# Side-chain swaps in a minibinder against a bacterial dehydratase

The target is 3-hydroxyacyl-[acyl-carrier-protein] dehydratase from Flavobacteriaceae.

Target sequence: MLTDFYQTERYQLHEGVLNATVKLNPQHDIFKGHFPNNPVMPGVCMLQIFKELSEQGLNKKLFIKECSNVKFMALINPETHSVLDIVIGISETEEGFKIKASATFDTITALKVSALLREQL

Starting minibinder sequence: DDDDEDEIEIEIEDPEDDGLIEVRVREGKSYLLTVYIRKSKFNKKFKEALEKAKKKSIDELIKVLIELILASA

Predicted starting complex, target first:
């Protein structure tokens, strides 16, 4: 649960491509724990955000069945890069919803993830 | 292409001896998630919770890892 961690400022799902802008809360306790005086966006929180945005776009409760190809390419410091552009390609398959997600600040892609999400009953 | 997705492993390391530990979630040779937590906040109950969560789902692992980060605040 990511209470008060981020807010969604722009959100659009069109032809299986989700585009969103999220603004991180740099005062959140997560950033105090990760890390004192050196806040860095945890990859686990980014993955949770990708899931939550997909749930909103699909209007479904989902769980992450599989996760792969997690690539951390740049650190996100929420005090300098609090606004992230999120792109999620969503494909419905027999196995569930396959997503390919990325988070970008300015022109720098910080994180890419591939995952399989399934509907939670 | 090794499709054994049930081989999620949790590695706990103290690479710098600086009061932080590195908790890595790995599948095969790929590192899925890495979290750094204060060593003083990582106890037996959290380790057991991580092991239990990895048998259930990646969602449960994420929940436990976020709780560990918050405990380090």
């Amino acid at each position: 649960m990511l209470t008060d961690f981020y807010q969604t400022e722009r959100y659009q799902l069109h032809e299986g491509v989700l585009n969103a802008t999220v603004k991180l809360n740099p005062q959140h306790d997560i950033f105090k724990g990760h890390f004192p005086n050196n806040p860095v966006m945890p990859g686990v929180c980014m993955l949770q955000i990708f899931k939550e945005l997909s749930e909103q776009g699909l209007n479904k409760k989902l769980f992450i069945k599989e996760c792969s190809n997690v690539k951390f390419m740049a650190l996100i410091n929420p005090e300098t890069h609090s606004v992230l552009d999120i792109v999620i390609g969503i494909s419905e398959t027999e196995e569930g919803f396959k997503i390919k997600a990325s988070a970008t600040f300015d022109t720098i892609t910080a994180l890419k993830v591939s995952a399989l999400l399934r509907e939670q009953l | 292409d090794d499709d054994d997705e049930d081989e999620i492993e949790i590695e706990i390391e103290d690479p710098e001896d600086d009061g932080l530990i590195e908790v890595r979630v790995r599948e095969g040779k790929s590192y899925l998630l890495t979290v750094y937590i204060r060593k003083s906040k990582f106890n037996k109950k959290f380790k057991e919770a991580l092991e239990k969560a990895k048998k259930k789902s990646i969602d449960e692992l994420i929940k436990v890892l976020i709780e560990l980060i918050l405990a380090s605040a």

All structures and outcomes here are computed predictions, not measurements.

## The binder's third helix

Where does a variant with E27Q and I69L stand relative to the starting design? Ahead in predicted binding, so it becomes the parent, the design that further swaps build on. In helix 3, L69 keeps the isoleucine's contacts with target I30, H34 and P42 but loses G33, while binder L70 leaves target D29. Position 27, on strand 2, only grazes target C67 before and after. Leucine's shape may suit its site better, but the trial does not separate the swaps.

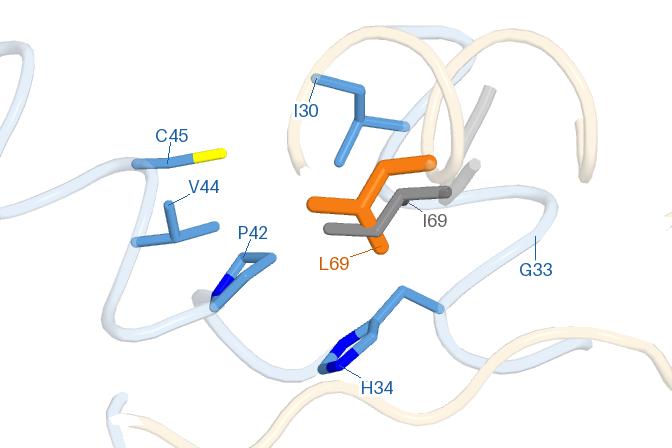
I69L beside target I30, G33, H34 and P42, with the old side chain gray, the new one orange and target residues blue. Throughout, dashed lines are the polar contacts of just the one model drawn; only those that persist from model to model count as bonds in the text.

Should D59L with I62V be avoided? Yes, predicted binding drops sharply, and the parent stays. Binder D59 forms a salt bridge with target K51, lies against F63 and I64, and hydrogen-bonds to the I64 backbone. Binder I62 covers the hydrophobic target residues V44 and L47. The variant cannot be placed reliably, so its contacts are unknown, but leucine lacks aspartate's charge and valine offers less surface than isoleucine.

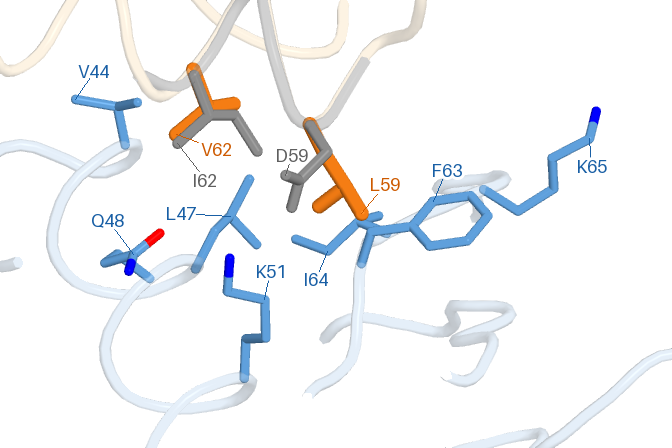
I62V and D59L, laid onto the parent's pose, near target V44, L47, K51 and I64.

Are I58H and D59R likely to strengthen binding? No, they probably weaken it greatly, and neither is kept. In the parent, binder I58 rests on target I64 and E66; the variant has no dependable docking position. Histidine makes that contact residue more polar, and arginine would put a positive charge beside target K51. Either could be responsible.

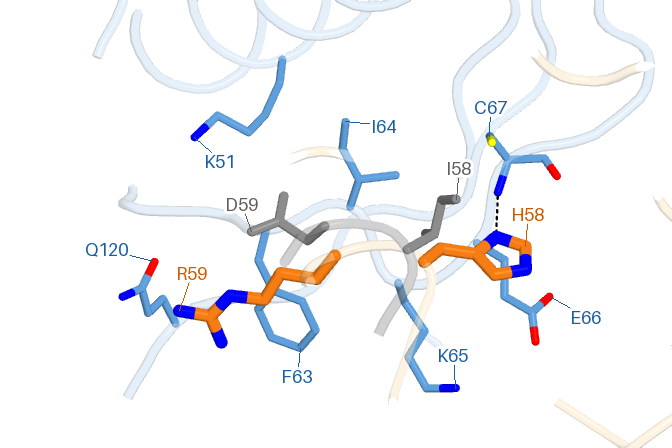
D59R and I58H with target K51, F63, I64, E66 and C67.

Is the variant with R38I and D59L predicted to strengthen or weaken binding? To weaken it severely, so the parent stands. Binder R38, on strand 3, only brushes target P36. Losing D59's polar contacts is therefore the likelier reason that no clear binding arrangement emerges.

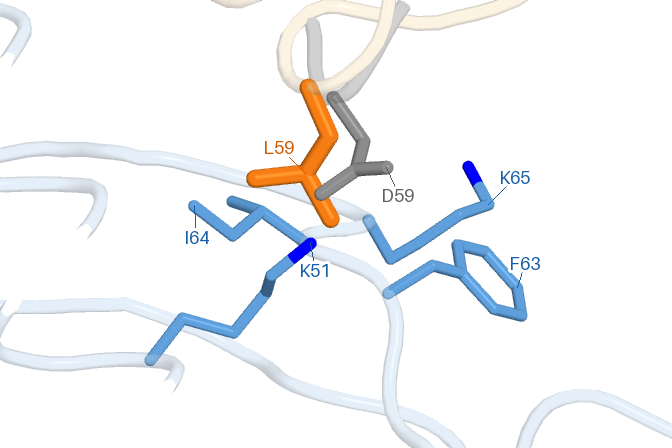
D59L, overlaid on the parent's pose, with target K51, F63, I64 and K65.

Is the interaction likely to be reinforced by D59M and S72Q? No, it is likely to be badly undermined, and both are dropped. Binder S72, late in helix 3, hardly reaches target G33, and the variant's placement is again uncertain. Suspicion falls on position 59: methionine is flexible, but cannot form a salt bridge with target K51.

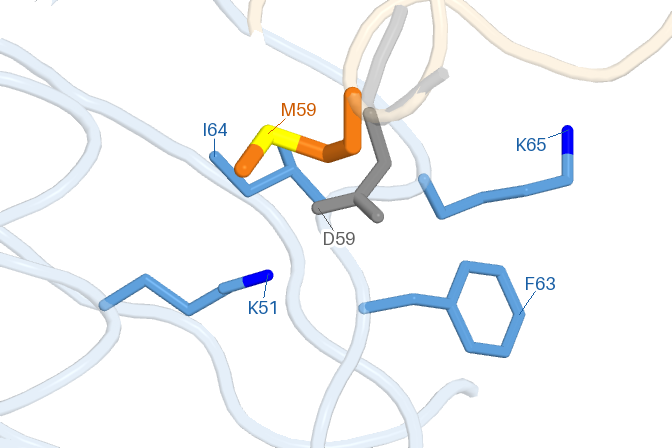
D59M, set onto the parent's pose, beside target K51, F63 and I64.

How does a variant with K63L, L69V and L70V compare with the parent? It falls far behind in predicted binding and is set aside. Binder K63 touches target M1 and sits near the like-charged K51, so leucine could ease a repulsion. However, binder L69 and L70 both meet target I30, and valine is shorter and less suited to a helix. With no trustworthy model of the complex, these explanations remain tentative.

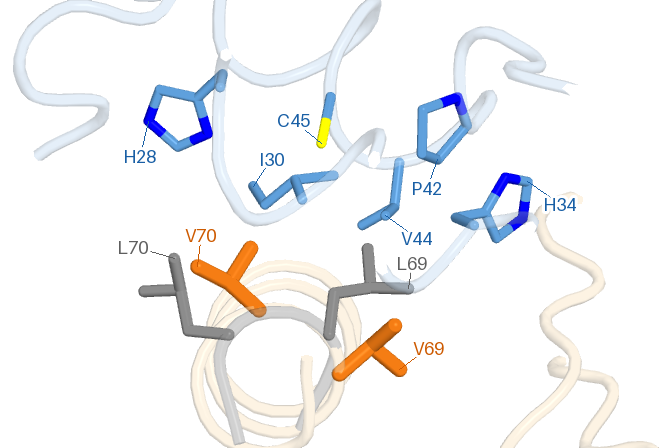
L69V and L70V, laid onto the parent's pose, near target H28, I30, H34 and P42.

## The binder's strands and the helix alongside

Should Q27S with L32E be avoided? Not necessarily; the pair is predicted to be neutral, and the parent stays. S27 gives up a faint contact with target C67. On strand 3, binder L32 skims target C67, V70 and F72, whereas E32 skims only F72. Binder S30 gains backbone hydrogen bonds to target N69 and V70, and binder Y31 meets target C67, but binder I66 leaves target V44. The gains and losses may cancel.

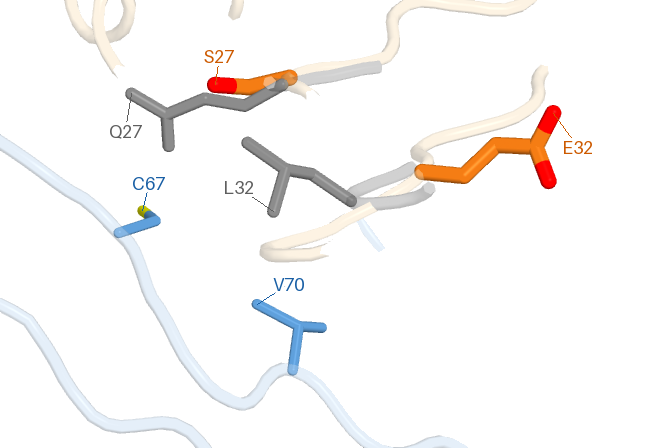
L32E and Q27S with target C67 and V70.

Are L20E, L33I and L70R likely to strengthen binding? No, they are probably neutral, and are not carried forward. Binder position 20, on strand 2, still meets target F35, and position 33, on strand 3, still covers target V44 and L47. Binder R70 stays against target I30 and adds a hydrogen bond to the M1 backbone. The preserved packing may explain why so little changes.

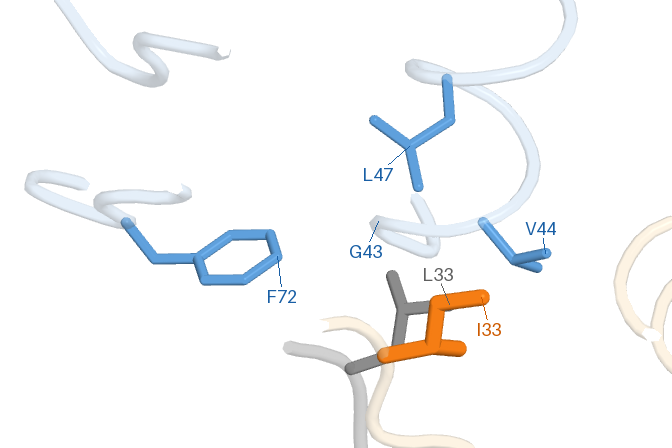
L33I beside target G43, V44, L47 and F72.

Are L33F and I58L predicted to strengthen or weaken binding? To strengthen it, and this variant becomes the parent. Binder F33 keeps target V44 and L47 and also reaches F72, while binder L58 adds target C67 to I64 and E66. Binder Q27 now lies against target E66 and hydrogen-bonds to the K65 backbone. Broader packing plausibly outweighs the apparent costs: binder L65 leaves target V44, and binder D6 comes near the like-charged target E66.

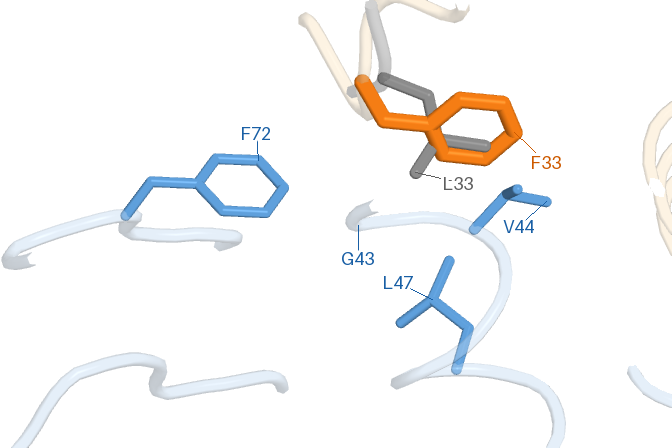
L33F beside target G43, V44, L47 and F72.

Is the interaction likely to be reinforced by L58I and L69I? No, it is likely to be greatly undermined, so both leucines stay. Binder I58 loses target C67. Binder Q27 loses its hold on target K65 and E66, and binder L20 leaves target F35. Yet binder I69 touches target I30, G33, H34 and P42, where this parent's L69 meets only P42. More contact is no guarantee of a better prediction, and these changes do not fully explain so large a drop.

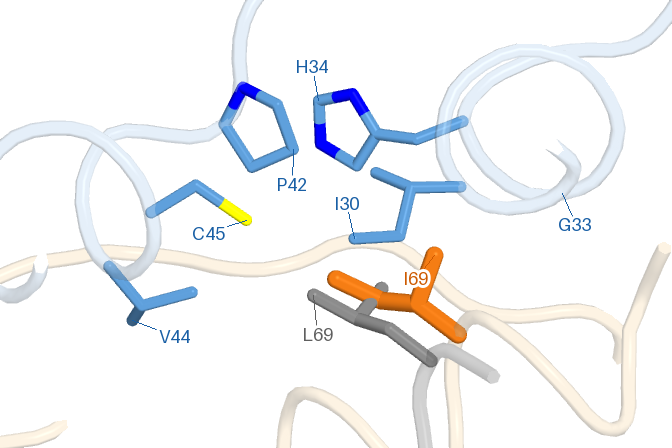
L69I with target I30, G33, H34 and P42.

Where does a variant with Y31M and Y36V stand relative to the parent? Behind it in predicted binding, and it is not kept. On strand 3, binder Y31 lightly touches target V70 and F72, while M31 grazes only V70. Binder V36 still meets target F35, as the tyrosine does, but binder L20 loses that contact. The aromatic rings may cover these target phenylalanines better than their replacements can.

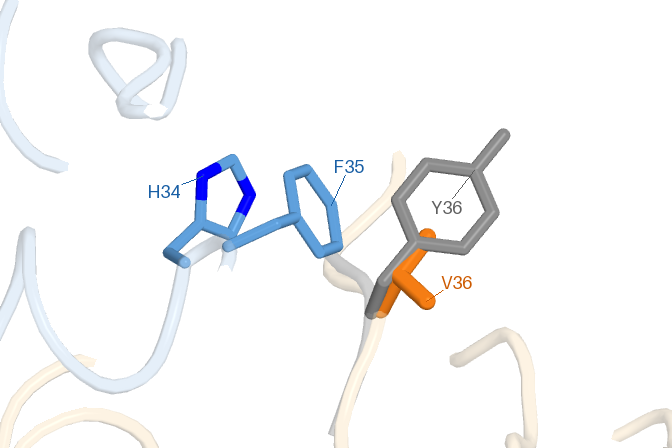
Y36V next to target H34 and F35.

Should I62K with L69H be avoided? Yes, modelled binding falls steeply, and the parent is unchanged. Binder I62 lies on target V44 and L47, and binder L69 on target P42, all nonpolar partners. The variant finds no convincing position on the target, perhaps because burying a charged lysine or a polar histidine there is costly.

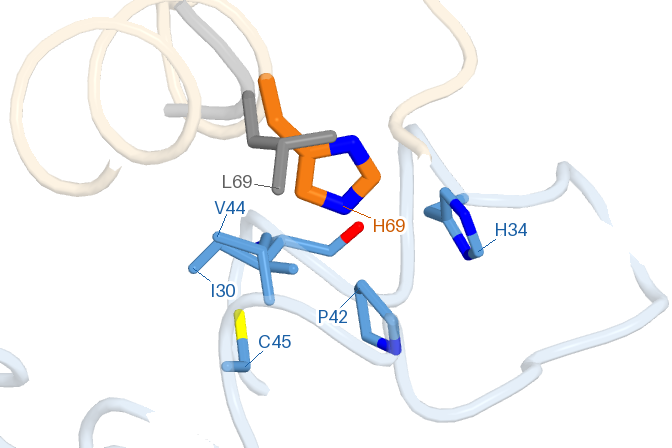
L69H, overlaid on the parent's pose, near target I30, H34 and P42.

Are Q27R, Y36M and L58F likely to strengthen binding? No, they probably weaken it greatly, and all are discarded. Binder Q27 hydrogen-bonds to the target backbone at K65 and C67, whereas R27 bonds at C67 and S68. Binder M36 keeps the contact with target F35. Binder F58 trades target E66 for L47, which binder F33 no longer touches. The new ring may crowd F33, though the trial cannot single it out.

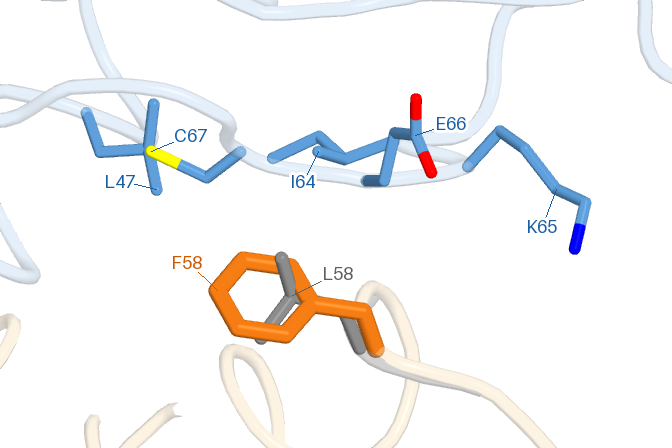
L58F among target L47, I64, E66 and C67.

Is a variant with D59L, I62F and L65F predicted to bind more strongly or more weakly? Much more weakly, so the parent remains. No reliable complex emerges. The charge that pairs with target K51 is gone, and bulky rings replace binder I62, which sits on target V44 and L47, and binder L65, which just reaches V44. Crowding may contribute, but every earlier variant lacking D59 also fares very poorly.

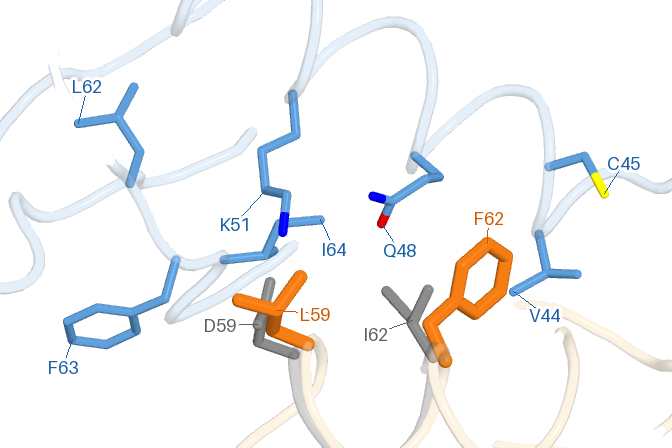
I62F and D59L, set onto the parent's pose, with target V44, Q48, K51 and I64.

## Around the edges of the interface

Is the interaction likely to be reinforced by D18I, Q27E and F33L? No, it is likely undermined, and the swaps are left behind. Binder position 18, in a loop, has no lasting target contact either way. Binder E27 loses the backbone hydrogen bonds to target K65 and C67, possibly because its side chain cannot donate them as glutamine's can. Binder L33 keeps target V44 and L47 and gains G43, but loses F72. Either loss could matter.

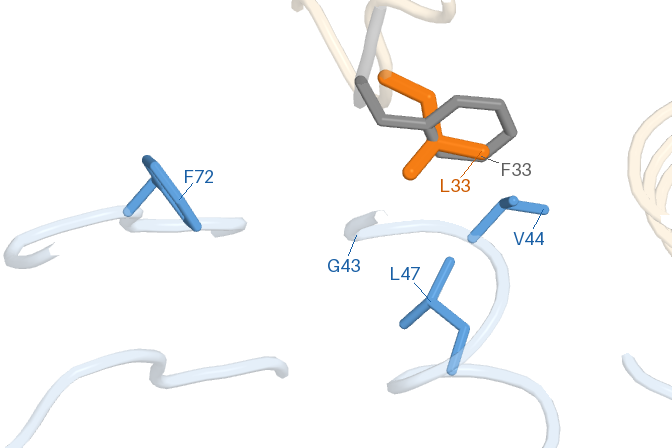
F33L with target G43, V44, L47 and F72.

How does a variant with Y36Q, E67K and L70F compare with the parent? It trails in predicted binding and is not adopted. Binder Q36 still meets target F35. In helix 3, K67 presses on target M1, which E67 only brushes, and F70 adds target H28 to I30. The contacts do not explain the decline, although glutamine may be a poorer partner than tyrosine for the target's F35 ring.

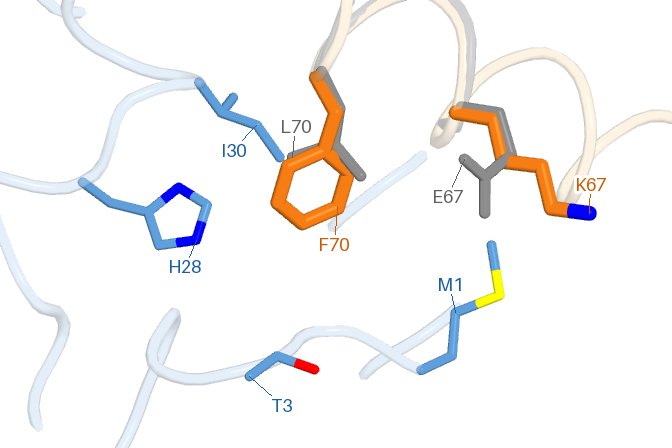
L70F and E67K near target M1, T3, H28 and I30.

Should D1N, D6N and L50I be avoided? No, they boost predicted binding, and all are kept. Binder positions 1, at the chain's start, and 50, in helix 2, make no stable target contact before or after. In helix 1, D6 sits near the negatively charged target E66, whereas neutral N6 rests against it and forms a hydrogen bond. Binder I66 also gains target C45. Replacing a repulsion with a hydrogen bond is a plausible cause, though D6N is never tested alone.

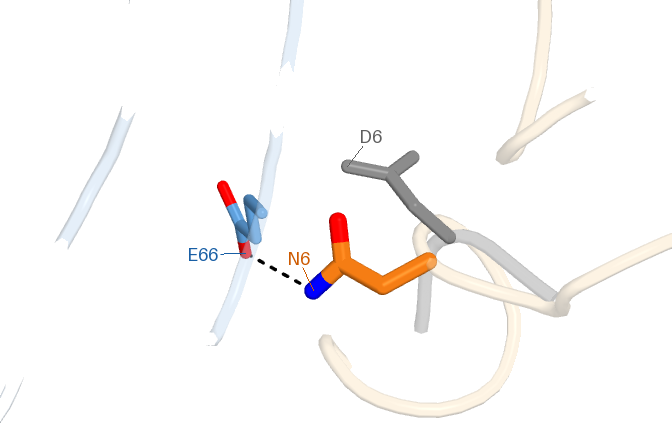
D6N beside target E66.

## The interface as a whole

Which design comes out best? The one carrying D1N, D6N, E27Q, L33F, L50I, I58L and I69L. Its predicted binding is far better than the starting design's, and its interface is modelled with confidence.

Final sequence: NDDDENEIEIEIEDPEDDGLIEVRVRQGKSYLFTVYIRKSKFNKKFKEAIEKAKKKSLDELIKVLIELLLASA

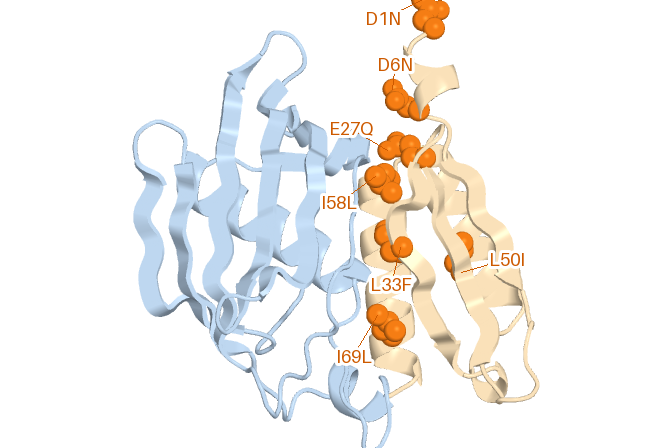
The final complex, with the target pale blue, the binder pale orange and side chains that differ from the start as orange spheres.

What does this target want from a binder? Since swaps always come in groups, each preference is an inference. The predictions most consistently favor aspartate at binder position 59, facing target K51 and the I64 backbone. They also favor hydrophobic cover for target V44, L47 and F72, shared among binder F33, I62 and I66, along with leucines at binder positions 58 and 69 and tyrosines at 31 and 36. Near target K65 to C67, they prefer neutral amides that can hydrogen-bond, as binder N6 and Q27 do.

Binder positions 20, 32 and 70 appear to tolerate some charged side chains. The predictions disfavor variants that replace D59, put charged or polar residues at binder positions 62 and 69, place a ring at 58, or return an acid to the neighborhood of target E66.